Designing a minibinder against BrxF

An aspartate stands out at this site on the BREX-3 system P-loop-containing protein BrxF, from Coriobacteriia: a negative charge with a valine, a phenylalanine and a tyrosine for company. Our starting binder, a helical protein of 78 residues, meets the site mainly through its first and third helices and the loop leading into its fourth. Every structure and binding effect here is predicted by computation, and none is measured in a laboratory.

The target sequence: MGRAISGRRYLRRRQASYPRPLFFCCELDGITDDAISMNVAIARRLADISPTLRSIRLESCFVSALTDLPEGVVIRDIDVLFNPAYKVDVVALLCSAYRKHHFDLVWPGRFEDSQLLYAVEGCQDYKAFDIDRYDITCIY

The starting binder: GNEEKQELVVAFQKKGKANPEKSEEFVKEFMETVKRDYGGDAEAIKFLIDLVQIIITNTKLKRLALKELKKLYNEVKN

That aspartate is the target's D79. Each variant is made from the best design so far, which we call the parent sequence, and is compared with it.

1. Binder I54, on the third helix, rests against target A43, L46, A47 and R54. Does I54->V make a better binder? No, the two are predicted to be on par, so the parent sequence stays. Of those partners valine keeps only A43, and the hydrogen bonds from binder Q53 and K62 to target N83 disappear. New contacts elsewhere, such as binder I55 with target N39, may compensate.

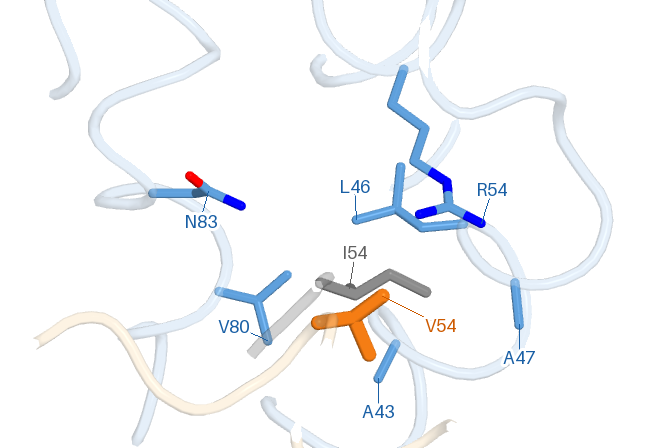
I54->V beside target A43, L46, A47 and R54, with the old side chain gray, the new one orange and the target's residues blue. Only one of the repeated predictions is pictured each time, with dashes for its possible hydrogen bonds; the text goes by what most predictions agree on, which may be fewer bonds.

2. Next door, binder I55 leans on target A43. Will I55->A let the binder engage more strongly? No, the prediction is that it engages less strongly. Alanine only grazes target D79 and V80, which suggests that a methyl group is too small to fill this space.

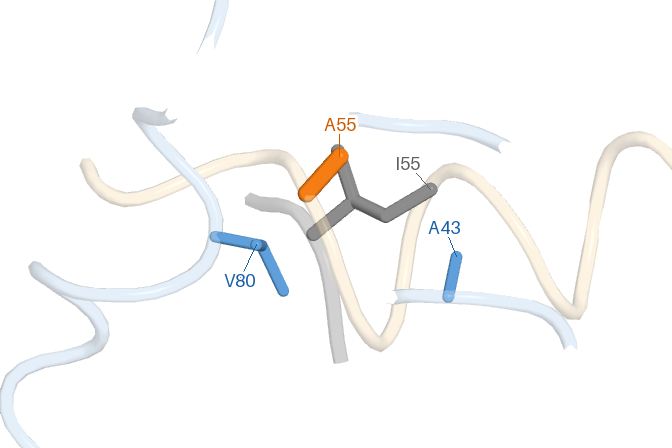
I55->A with target A43 and V80.

3. Binder Q13, on the first helix, lies against target D79 and hydrogen-bonds to both D79 and Y118. Does Q13->Y bind better or worse? Far worse; predicted binding drops sharply. The variant has no reliable placement on the target, so we cannot read its contacts. A rigid ring plausibly cannot fit where the slender amide makes its bonds.

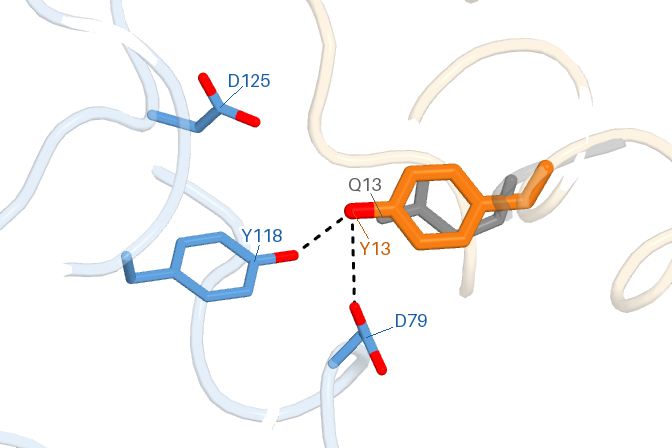
Q13->Y with target D79, Y118 and D125.

4. In the binder's loop, T57 nestles among target D79, F82 and D125, hydrogen-bonding to the last. Is the T57->Y version a better binder? No, it is predicted to be a far poorer one, and no trustworthy bound arrangement emerges. Tyrosine also has a hydroxyl, but carries it on a ring that probably overfills the niche.

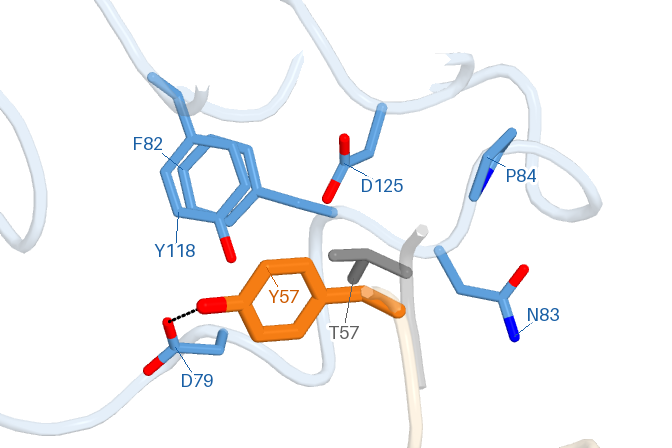
T57->Y among target D79, F82, Y118 and D125.

5. Binder E7 has no lasting target contact, K14 just brushes target D77, and I54 covers the patch around target A43. Will E7->D, K14->N and I54->G together strengthen the hold? No, the computed hold is weaker. Binder D7 and N14 find no stable partner, G54 hardly reaches target A43 and V80, and the hydrogen bonds to target N83 go. Glycine may cost both packing and helix stability, though we cannot blame it alone.

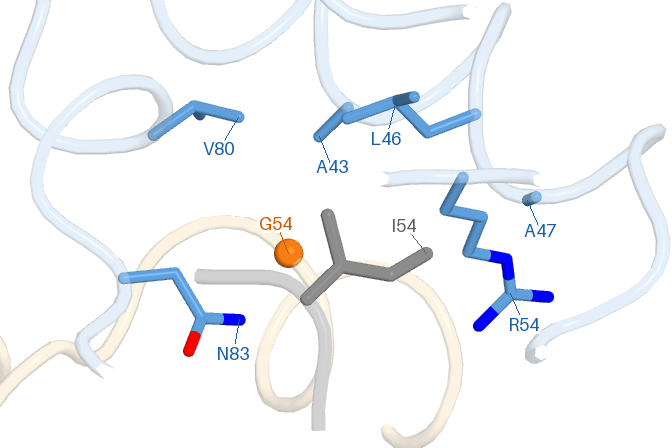
I54->G with target A43, L46, A47, R54 and V80.

6. Binder E3 forms a salt bridge with target R44, while E7 and K14 make little or no contact. Does a variant with E3->Y, E7->P and K14->P bind better or worse? Worse; predicted binding drops. The binder shifts, with Y3 meeting target I36, L69 and P70 and binder E4 taking over the salt bridge. Binder Q13 and K17 lose their polar links to target D79. Neither proline engages the target, but prolines tend to disrupt helices and may contribute to the shift.

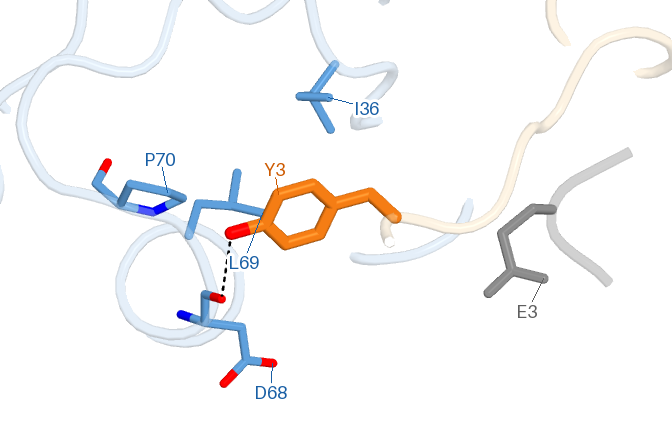
E3->Y near target I36, L69 and P70, with the old binder laid onto the new pose.

7. Binder D50 has no regular partner, I55 touches target A43, and the backbone of binder N58 hydrogen-bonds to target D125. Do D50->Q, I55->Y and N58->S give a better binder? No, a much poorer one is predicted, and its position on the target is uncertain. Crowding by the tyrosine is a reasonable guess, but the mutations are not tested separately.

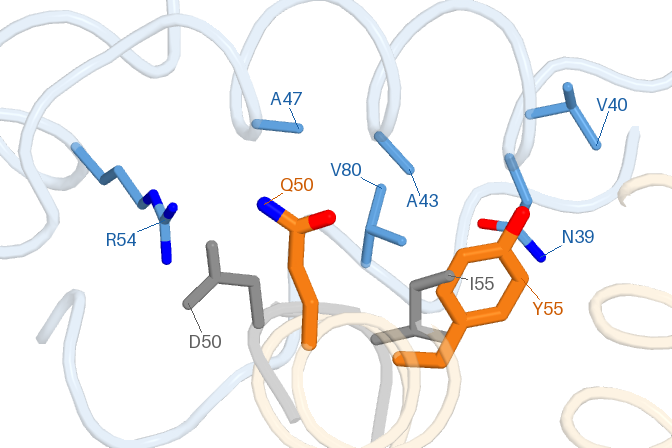
I55->Y and D50->Q with target N39, A43, A47, R54 and V80.

8. Recall that binder K14 skims target D77, I54 covers the target's A43 patch, and N58 bonds to target D125. Will K14->R, I54->Q and N58->E let the binder engage more strongly? No, far less strongly in the prediction. Binder R14 gains a salt bridge with target D77 but comes near the positive R76 beside it. Binder Q54 touches only target A43, and binder E58 keeps the backbone bond. Repulsion at R14, or between E58 and the acidic target D125, could be responsible, but the contacts do not settle it.

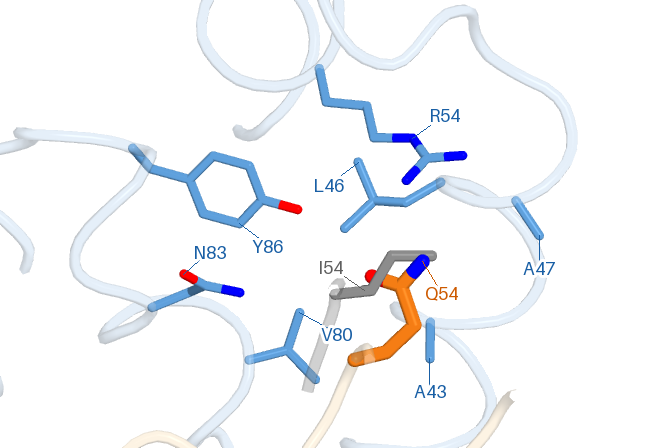
I54->Q with target A43, L46, A47, R54 and Y86.

9. At the start of the fourth helix, binder T59 touches target Q124 and hydrogen-bonds to it. Does T59->Y bind better or worse? Neither; predicted binding is about the same. The ring still lies against target Q124 without the hydrogen bond, so that bond seems dispensable, or else the larger surface makes up for it.

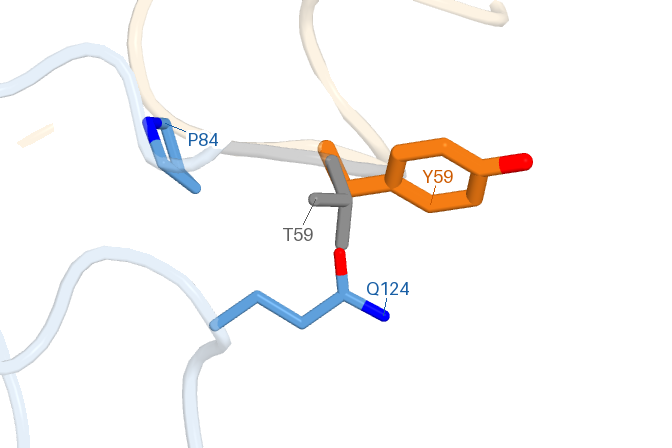
T59->Y beside target P84 and Q124.

10. Return to binder I54 and its target neighbours A43, L46, A47 and R54. Does I54->Q by itself make a better binder? No, it is computed to be on par, and the starting design remains the parent sequence. Glutamine rests on target A43 and hydrogen-bonds to its backbone, perhaps offsetting the lost packing. The large drop in variant 8 therefore probably involves K14->R, N58->E or the combination.

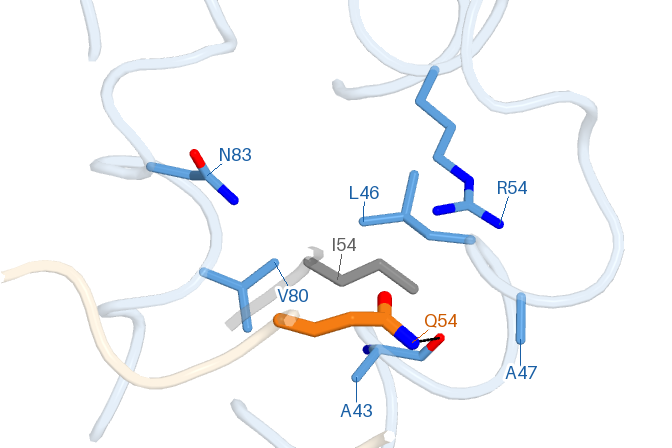
I54->Q with target A43, L46, A47 and R54.

11. Binder F12, on the first helix, has no sustained contact with the target. Will F12->L let the binder engage more strongly? Yes, it is predicted to, and this variant becomes the parent sequence. Leucine makes no sustained contact either, so the interface does not explain the gain. A smaller hydrophobic side chain might change how the helix settles against the rest of the binder.

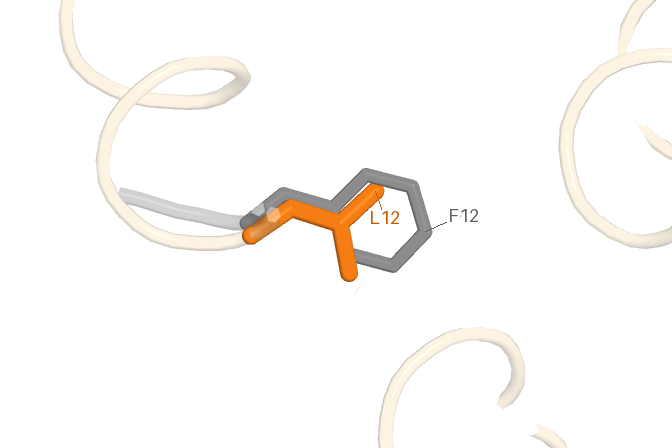
F12->L, with no target residue close enough to be drawn.

12. Binder V10 lightly touches target N39 and V40, and I54 covers the target's A43 patch. Binder T57 now sits against target F82 and D125, hydrogen-bonding to Y118 and D125. Does a variant with V10->I, I54->V and T57->K bind better or worse? Far worse by prediction, with no dependable bound structure. Since I54->V alone was tolerated and T57->Y was not, suspicion falls on the long, charged lysine, though V10->I is not cleared.

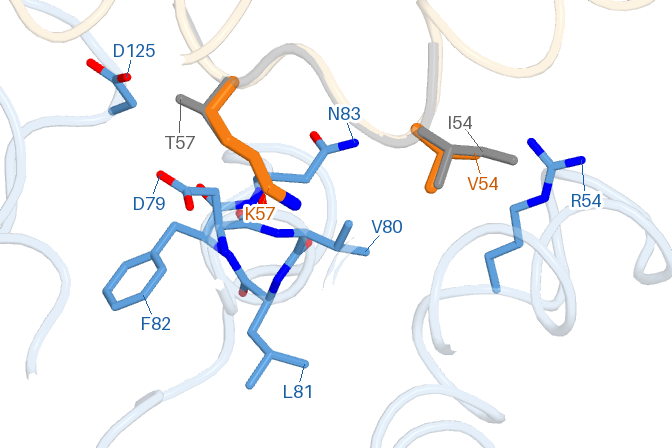
I54->V and T57->K near target R54, D79, F82 and D125, with the variant laid onto the earlier design's pose.

13. Consider binder V10 alone, with its glancing contact on target N39 and V40. Is V10->A a better binder? No, it is predicted to be poorer. Alanine loses even that contact while the rest of the interface holds. Valine's bulk may help cover this surface or support neighbouring side chains.

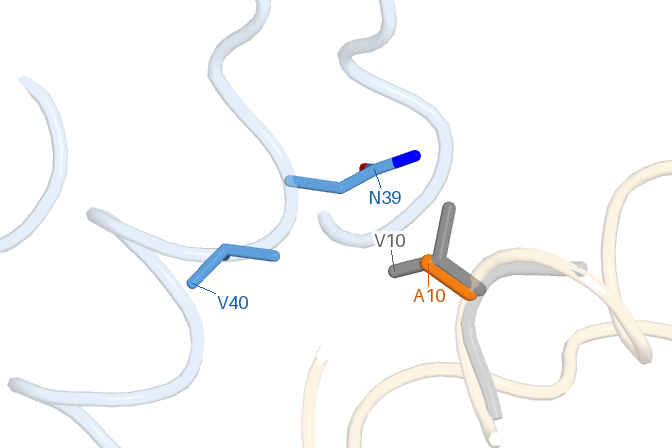
V10->A opposite target N39 and V40.

14. Binder T57 is still tucked against target F82 and D125, with hydrogen bonds to Y118 and D125. Will T57->W tighten the engagement? No, it is expected to be far weaker, and the binder cannot be placed with any certainty. Every larger residue tried here accompanies a large loss, which points to a tight space suited to a small polar side chain.

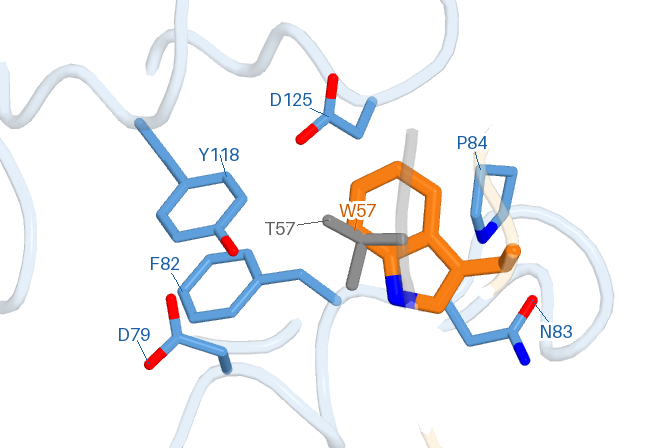
T57->W among target D79, F82, Y118 and D125.

15. Binder Q13 offers its amide to target D79 and Y118. Does Q13->I bind better or worse? Much worse; modelled binding falls steeply. Isoleucine still touches target D79 but makes neither hydrogen bond, and binder I55 moves from target A43 to N39 and V80. Covering a carboxylate with hydrocarbon is probably costly, and together with Q13->Y this suggests a need for a well-placed polar group.

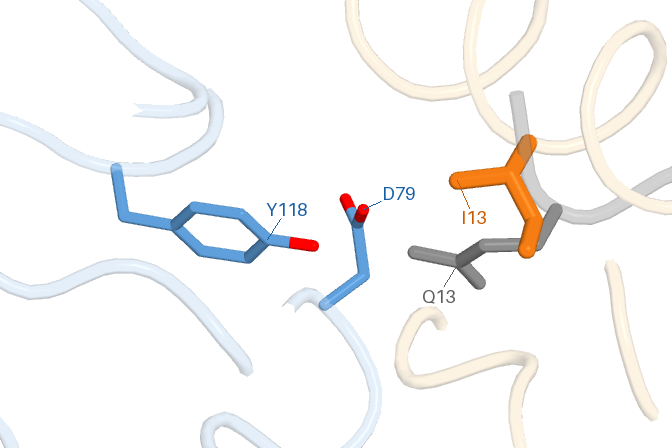
Q13->I with target D79 and Y118.

16. With L12 in the parent sequence, binder I55 still rests on target A43. Does I55->A make a better binder in this setting? No, the prediction is again a poorer one. Alanine scarcely reaches target V80, and binder Q13 loses its hydrogen bond to target D79. The repeat supports the idea that this position needs more than a methyl group.

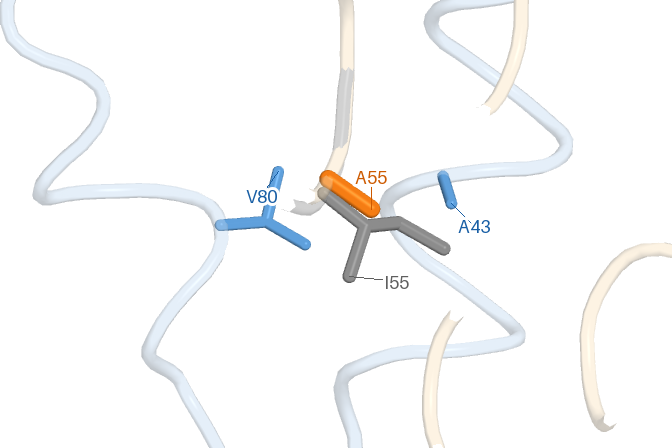
I55->A beside target A43 and V80.

17. In the current parent sequence, binder E3 no longer has a consistent target partner. Will E3->W let the binder engage more strongly? Yes, stronger binding is predicted, and W3 is carried forward. The indole lies against target V40, although binder T57 loses its hydrogen bond to target Y118. Covering that hydrophobic valine is the likely benefit.

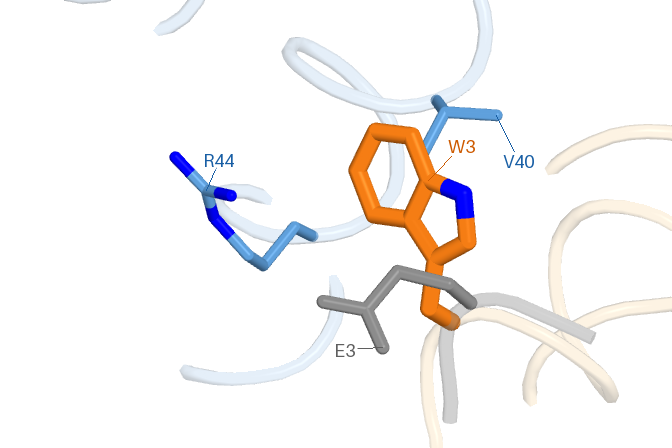
E3->W with target V40 and R44.

18. Binder W3 now touches target V40, Q6 lies along target V40 and R44, and I55 meets target A43. Does a variant with W3->E, Q6->I and I55->V bind better or worse? Far better; predicted binding improves greatly, and this becomes the parent sequence. Binder E3 touches target V40, I6 keeps the glutamine's partners, and V55 settles against target V80. Binder V10 now presses on target N39 and V40, and binder F47 reaches target A47. Isoleucine plausibly suits a valine and an arginine's hydrocarbon stem better than glutamine does, while the smaller V55 may let the helices sit closer. No single mutation can take the credit.

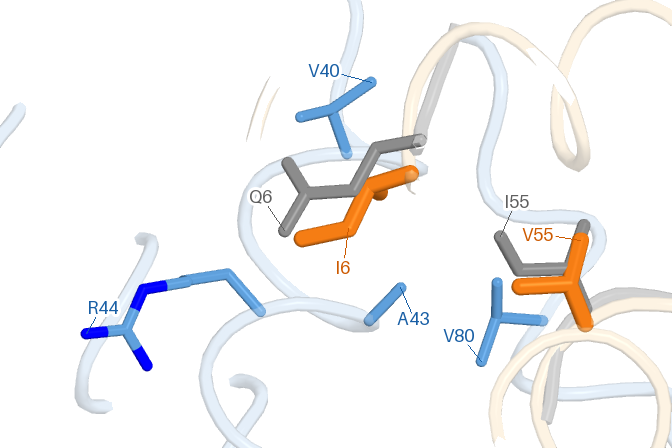
Q6->I and I55->V with target V40, A43, R44 and V80.

19. Binder E7 only skirts target V40. Is E7->V a better binder? No, they are predicted to be on par, and the parent sequence is kept. Valine's contact with target V40 is just as faint, so the position probably lies too far out for a hydrophobic side chain of this size to help.

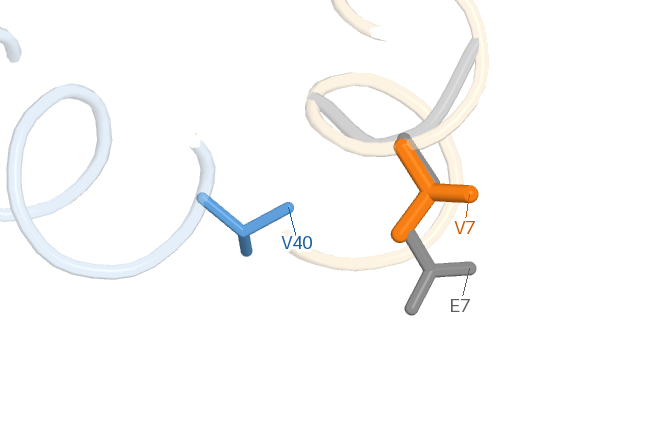
E7->V near target V40.

The best design overall is variant 18, which is predicted to bind far better than the start and has a confidently modelled interface. It carries Q6->I, F12->L and I55->V, with position 3 back at glutamate.

The final sequence: GNEEKIELVVALQKKGKANPEKSEEFVKEFMETVKRDYGGDAEAIKFLIDLVQIVITNTKLKRLALKELKKLYNEVKN

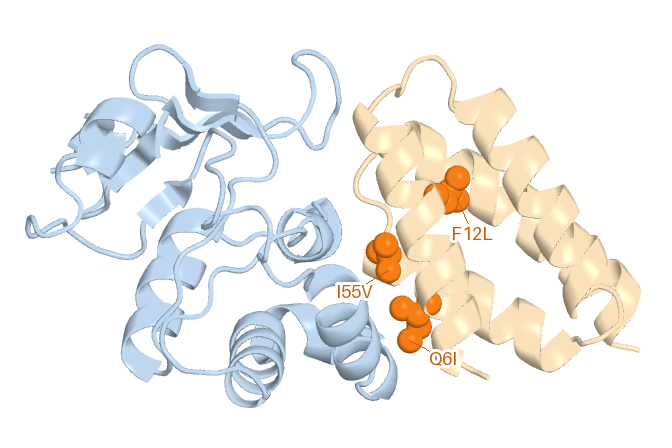
The whole final complex, with the target pale blue, the binder pale orange and the side chains that differ from the start as orange spheres.

So what does this target want from a binder? The predictions favor a closely fitted polar core. Binder Q13 lies against target D79 and hydrogen-bonds to Y118, while the small binder T57 fits against target F82 and N83 and bonds to D125. Binder K17, never varied, adds a salt bridge to target D79, and the binder's backbone at positions 53, 54 and 58 bonds to target N83, Y86 and D125.

Beside that core, the predictions favor medium-sized, branched hydrophobic residues: binder I6 and V10 over target V40, and binder V55 against target V80, bearing in mind that I6 and V55 arrive together. Leucine is preferred to phenylalanine at binder position 12, for reasons the contacts do not show. There is more freedom at binder position 54, which accepts valine or glutamine, at 59, which accepts tyrosine, and at 7, which accepts valine.

The predictions argue against bulky residues at binder position 57, aromatic or aliphatic replacements for Q13, and alanine at 10 or 55. Less directly, because the evidence comes from combined mutations, they also discourage proline or glycine in the contacting helices, a large ring at 55, and changes that bring like charges together across the interface.